User: The target is a DUF2442 domain-containing protein from a Myxococcales bacterium.

Target sequence: MTDEPLAPEQRDHQGRLMLHLSPSTDRYFLRRTGEKLELELGAEAKDRFTSPSDVFWDYVVRDQGLSLYWERESGLWLVAGDASDENEAQLRSLAPRLRQHLNPERTA

Starting nanobody, numbered sequentially along the chain: EVQLVESGGGLVQTGDSLRLSCAASGSTSGFYTEAWFRQAPGKQRELVARVSLTGSTSYADFAKVRFTISRDTAKQTVYLQMSSLRPEDTAVYYCAVYQRFKEYWGQGTQVTVSS

Every structure and every effect on binding here is a computed prediction, not a measurement.

What happens when the binder's Arg50, in CDR2, goes to Tyr?

Expert: That is predicted to weaken binding. Arg50 forms salt bridges with the target's Asp54 and Glu73 and hydrogen-bonds to the backbone of its Ser53. Tyr cannot be placed reliably, so its contacts are uncertain, but losing a positive charge between acidic residues is a plausible cause.

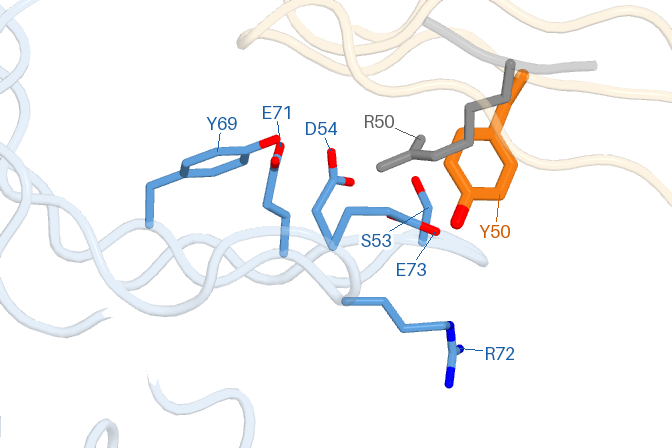
Arg50 to Tyr near the target's Ser53, Asp54 and Glu73, with the old side chain gray, the new one orange and target residues blue. The close-ups each come from a single predicted structure, whose polar contacts are dashed; the text counts only contacts that most of the models share.

User: What about Thr28 to Arg in CDR1?

Expert: Predicted binding is essentially unchanged. Thr28 has no stable contact with the target, and Arg only grazes its His13 and Gln14. The binder's Thr73 also meets His13, to no evident benefit. The starting design remains the current lead.

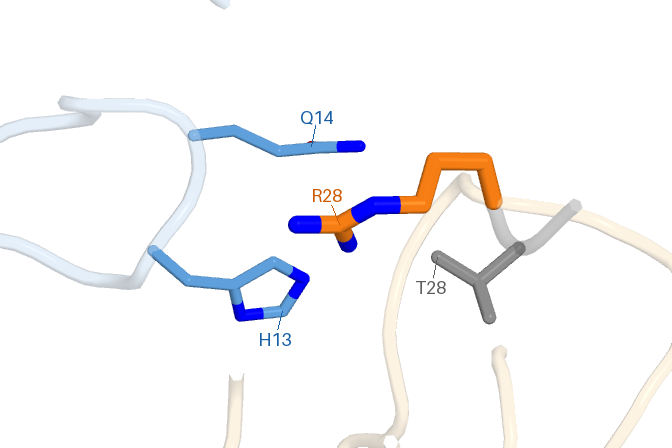
Thr28 to Arg beside the target's His13 and Gln14.

User: And Phe31 to Pro in CDR1, together with Arg100 to Ser in CDR3?

Expert: The modelled interface improves, and this mutant becomes the current lead. Phe31 lies against the target's Asp12, Arg16, Phe56 and Val79; Pro keeps Phe56 and Val79. Ser100 replaces a salt bridge to the target's Asp58 with a hydrogen bond, and its backbone pairs with that of the target's Phe49. The binder's Thr28 and Tyr32 also gain hydrogen bonds to Gln14 and His13 on the target. Smaller residues may let both loops settle closer, though this mutant cannot apportion the credit.

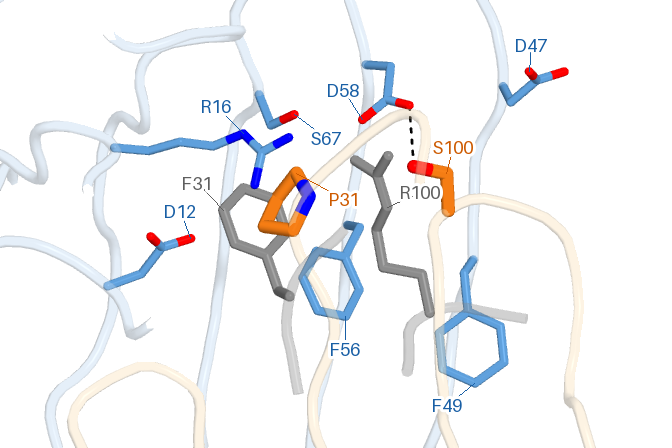
Phe31 to Pro and Arg100 to Ser, with the target's Arg16, Phe49, Phe56 and Asp58.

User: What if those positions become Pro31 to His and Ser100 to Trp?

Expert: The modelled interface deteriorates. His31 adds hydrogen bonds to the target's Arg16 and Ser67, but Trp100 merely rests against its Asp47 and Asp58, without serine's hydrogen bonds. The binder's Thr33 also loses the target's Phe56 and Tyr69. Either mutation could be responsible.

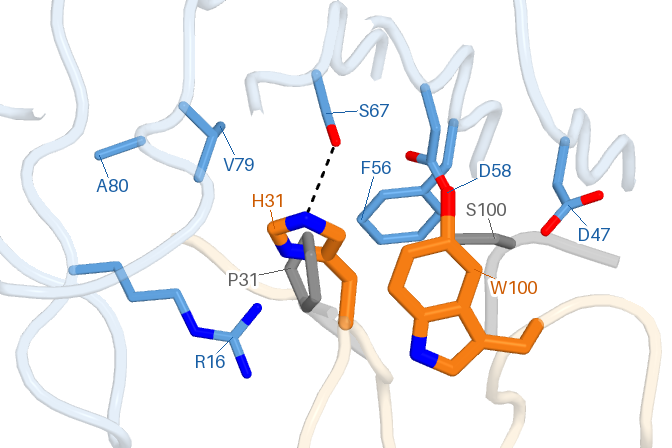
Pro31 to His and Ser100 to Trp, with the target's Arg16, Asp47, Asp58 and Ser67.

User: How does Ser100 to Ala do by itself?

Expert: It is predicted to weaken binding. The hydrogen bonds to the target's Asp58 and Phe49 disappear, and Ala only brushes the Asp47 to Phe49 stretch. Since Ala is essentially Ser without the hydroxyl, small size alone seems insufficient here.

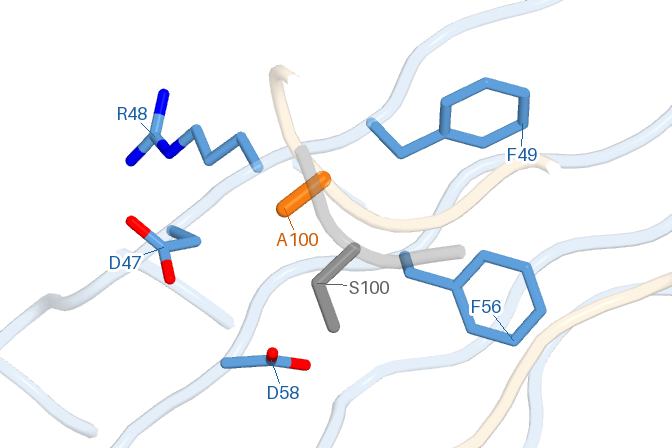
Ser100 to Ala near the target's Asp47, Phe49 and Asp58.

User: In CDR2, what about Arg50 to Asn with Ser56 to His?

Expert: Binding is expected to weaken. Asn50 hardly reaches the target's Ser53 and Asp54 and makes no salt bridges, while His56 leans on the target's Glu73 as Ser did. The lost charge is the likelier cause, consistent with the Tyr mutant, although the pair does not isolate it.

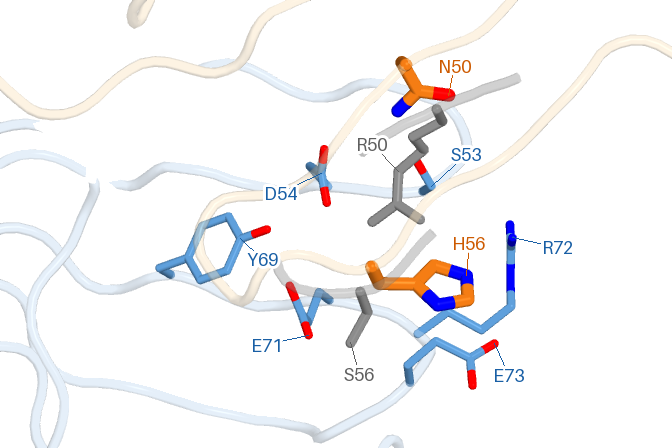
Arg50 to Asn and Ser56 to His, with the target's Ser53, Asp54 and Glu73.

User: And Thr54 to His, in the same loop?

Expert: The modelled interface deteriorates sharply. Thr54 nestles among the target's Gln10, Glu71 and Trp77, hydrogen-bonding to Glu71 and, through backbone, to Gln10. The prediction gives no trustworthy placement for His, so the idea that its ring is too large for this spot is only an inference.

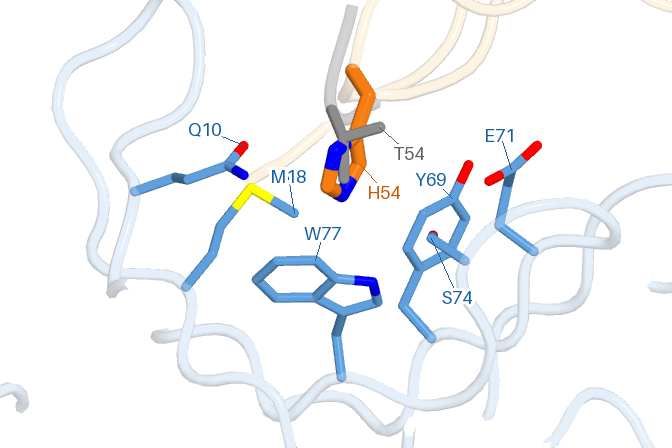
Thr54 to His among the target's Gln10, Glu71 and Trp77.

User: What does Gln99 to Ser do in CDR3?

Expert: It is predicted to strengthen binding greatly, and the mutant becomes the current lead. Both Gln and Ser only skim the target's Phe49, so direct contacts do not explain this. Nearby, the binder's Ser100 gives up its backbone bond to Phe49 and settles against the target's Asp47 and Arg48. In CDR1, Gly30 gains a backbone hydrogen bond to the target's Arg16, while Thr28 loses its bond to the target's Gln14. The shorter side chain may allow the loops to reseat.

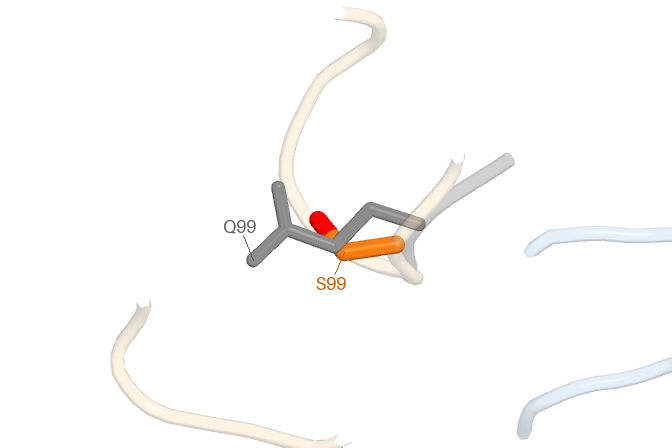
Gln99 to Ser, with no target residue close enough to be drawn.

User: What about Leu53 to Ile in CDR2?

Expert: Predicted binding becomes much weaker. Leu53 fits against the target's Asp12, Met18, Tyr69 and Val79, with a backbone hydrogen bond to Tyr69. Ile keeps Met18 and Tyr69 and adds the target's Phe56, but loses Asp12, Val79 and that bond. Ile branches right next to the backbone, which probably suits this largely hydrophobic patch poorly.

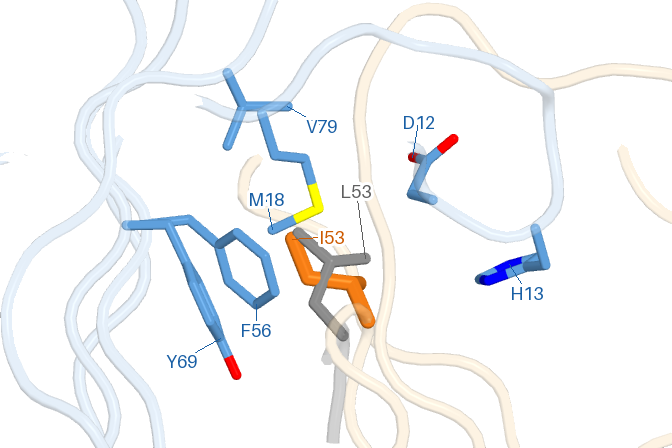
Leu53 to Ile, with the target's Asp12, Met18, Tyr69 and Val79.

User: How about Thr54 to Glu?

Expert: A large loss of binding is predicted. Glu gains a hydrogen bond to the target's Ser74, but replaces threonine's bond to the target's Glu71 with a negative charge close to that acid. The binder's Ser52 loses its bond to Glu71 too, and its Arg50 switches from Glu73 to Glu71. Repulsion probably contributes, and together with His this suggests the site prefers a small hydroxyl residue.

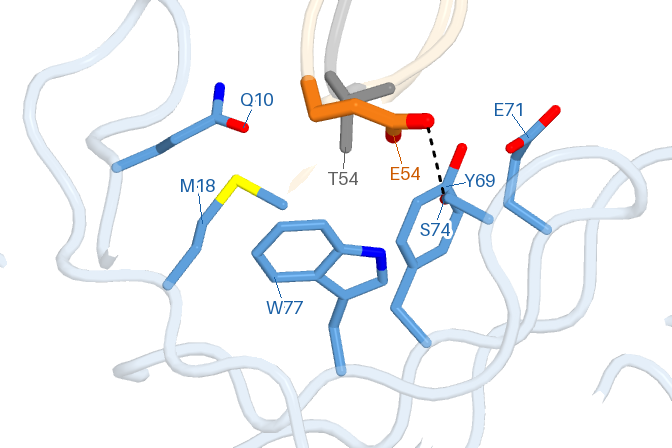
Thr54 to Glu near the target's Glu71, Ser74 and Trp77.

User: And Tyr32 to Arg in CDR1, with Ser58 to Gly in CDR2?

Expert: The pair is predicted to weaken binding. Arg32 preserves tyrosine's backbone hydrogen bond and contact with the target's His13, but no longer covers its Gln14. Gly58 loses serine's faint touch on the target's Glu73, and the binder's Arg50 loses its bond to the target's Ser53 backbone. The aromatic ring may matter, but so could the added flexibility of Gly.

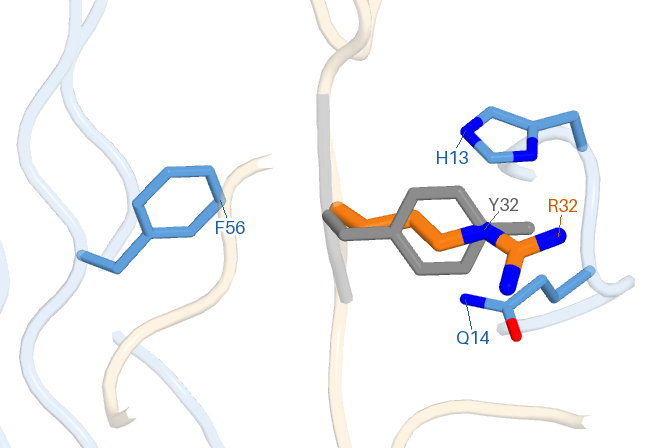
Tyr32 to Arg beside the target's His13 and Gln14.

User: What happens with Ser100 to Arg, restoring the starting residue?

Expert: The modelled interface deteriorates badly. Arg regains the salt bridge with the target's Asp58 but abandons serine's contacts with its Asp47 and Arg48. CDR1 loosens as well: Gly30 loses the target's Arg16, and Pro31 its Ser67 and Val79. The long side chain may prop the binder away. This isolates the value of Ser100, at least in the current lead.

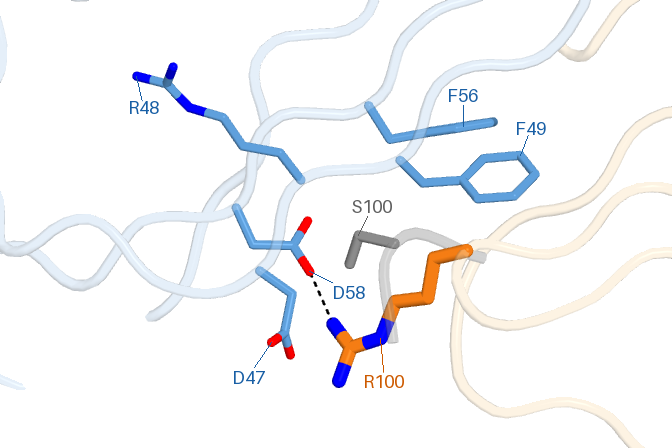
Ser100 to Arg, with the target's Asp47, Arg48 and Asp58.

User: And Pro31 to Ser?

Expert: Weaker binding is predicted. In the current lead, Pro31 sits against the target's Arg16, Phe56, Ser67 and Val79. Ser retains only Phe56 and adds a hydrogen bond to the target's Asp12, which apparently cannot replace the compact, nonpolar ring or its restraint on the loop.

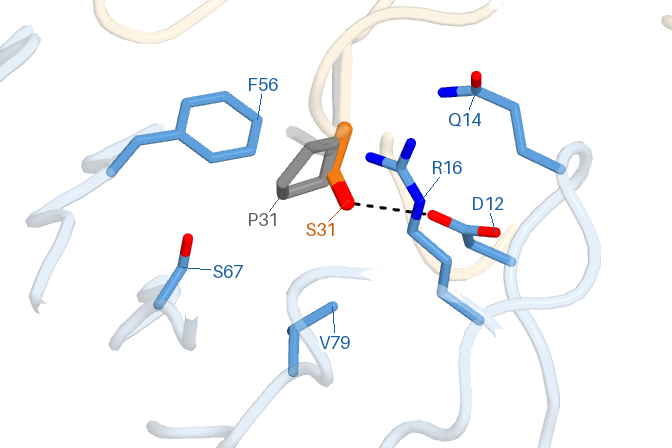
Pro31 to Ser, with the target's Asp12, Arg16, Phe56 and Val79.

User: What does Leu53 to Phe do?

Expert: The modelled interface holds about level, so Leu stays. Phe touches the same target residues, Asp12, Met18, Tyr69 and Val79, and keeps the backbone bond to Tyr69, while CDR1 gains some contacts and loses others. Like Leu and unlike Ile, Phe branches farther from the backbone, so shape seems more important than size here.

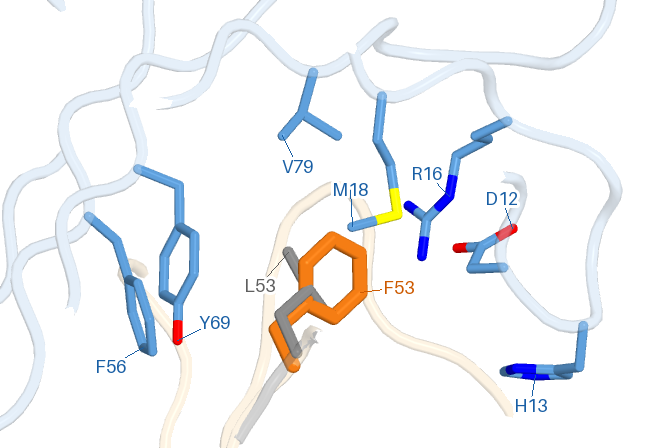
Leu53 to Phe, with the target's Asp12, Met18, Tyr69 and Val79.

User: What about Ser100 to Pro?

Expert: It is predicted to weaken binding severely. Pro lies against the target's Phe56 and Asp58, losing the hydrogen bond to Asp58 and the contacts with its Asp47 and Arg48. It has no hydrogen to donate and may also distort CDR3.

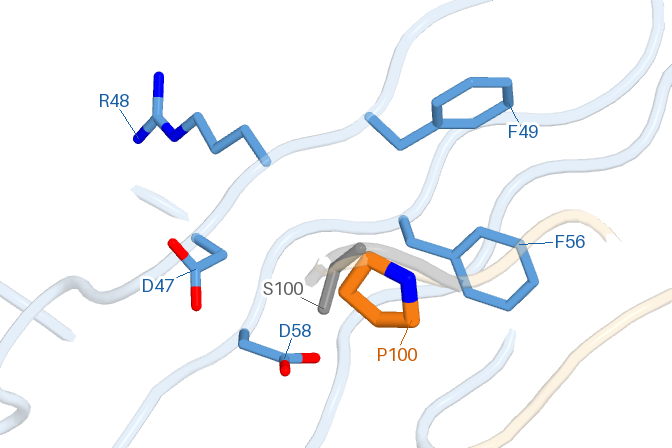
Ser100 to Pro near the target's Asp47, Phe56 and Asp58.

User: And Tyr98 to Leu, also in CDR3?

Expert: The modelled interface improves, making this mutant the current lead. Leu rests on the target's Phe49 just as Tyr did. Elsewhere, the binder's Thr33 reaches the target's Asp54, and framework Arg71 gains a hydrogen bond to the target's His13. A smaller hydrophobic side chain may permit a closer fit.

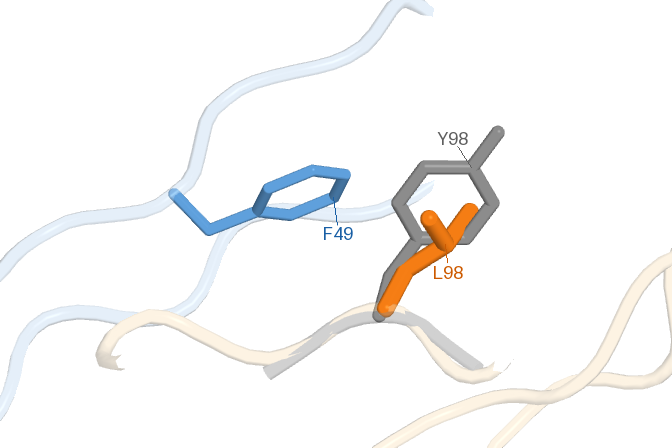
Tyr98 to Leu beside the target's Phe49.

User: What comes of Thr33 to Ile in CDR1?

Expert: This is predicted to strengthen binding, and Ile33 joins the current lead. Both residues contact the target's Asp54 and Phe56, so no new partner explains the gain. Replacing the hydroxyl with hydrocarbon probably gives a better match to the Phe56 ring.

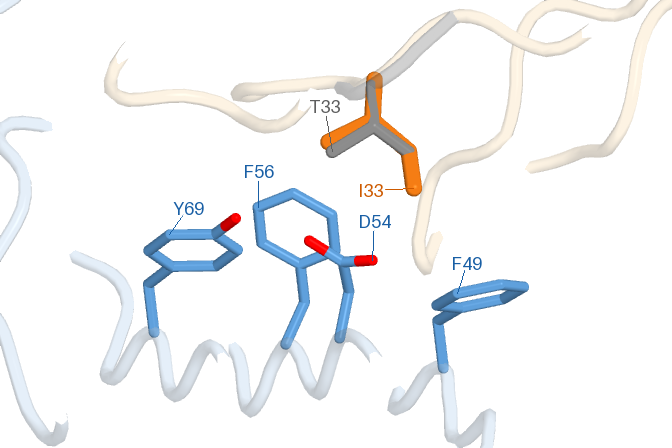
Thr33 to Ile, with the target's Asp54 and Phe56.

User: How does Pro31 to Trp fare?

Expert: Predicted binding weakens. Trp keeps the target's Arg16, Phe56 and Ser67 and adds a hydrogen bond to Ser67, but loses its Val79. The neighboring binder residue, Tyr32, loses its hydrogen bonds to the target's His13 and Gln14. As with Ser, a new polar contact seems not to compensate for proline's fit.

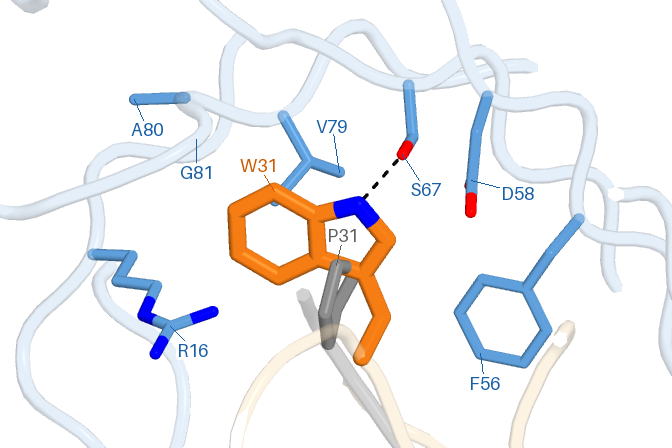
Pro31 to Trp, with the target's Arg16, Phe56, Ser67 and Val79.

User: And Tyr32 to Phe in CDR1, with Phe101 to Tyr in CDR3?

Expert: There is little change in predicted binding, and neither mutation is kept. Phe32 loses the hydrogen bond to the target's Gln14 but still covers His13 and Gln14 and keeps the backbone bond to His13. Either residue at position 101 scarcely meets the target's Asp47. Both hydroxyls appear unimportant, unless their effects cancel.

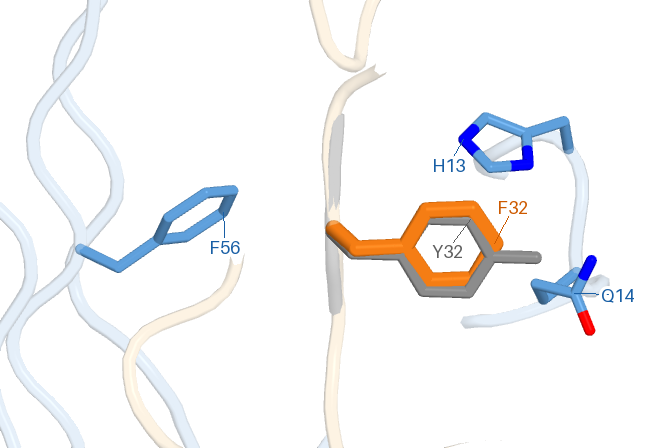
Tyr32 to Phe beside the target's His13 and Gln14.

User: Which design comes out best overall?

Expert: The current lead, which carries Phe31 to Pro, Thr33 to Ile, Tyr98 to Leu, Gln99 to Ser and Arg100 to Ser. It is predicted to bind far more strongly than the starting design, and its interface is modelled with confidence.

Final sequence: EVQLVESGGGLVQTGDSLRLSCAASGSTSGPYIEAWFRQAPGKQRELVARVSLTGSTSYADFAKVRFTISRDTAKQTVYLQMSSLRPEDTAVYYCAVLSSFKEYWGQGTQVTVSS

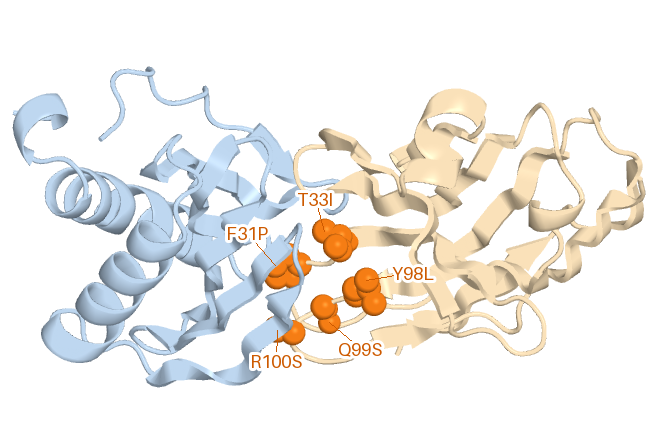
The whole final complex, with the target pale blue, the binder pale orange and the side chains that differ from the start as orange spheres.

User: So what does this target want from a binder?

Expert: In CDR2, the predictions favor a positive Arg50 between the target's Asp54 and Glu73, and small hydroxyl residues, Ser52 and Thr54, bonding to its Glu71. Position 53 takes Leu or Phe against the target's Met18, Tyr69 and Val79.

In CDR1, they favor a compact Pro31 and a hydrophobic Ile33 around the target's Phe56, and probably an aromatic ring at position 32 against its His13 and Gln14. In CDR3, they favor Leu98 on the target's Phe49, a small Ser99, and Ser100 donating a hydrogen bond to the target's Asp58.

They argue against removing the binder's charge at position 50, against Ile at 53, against bulk or negative charge at 54, and against replacing Pro31 or Ser100. On this surface, close fit is generally predicted to matter more than an extra hydrogen bond or salt bridge.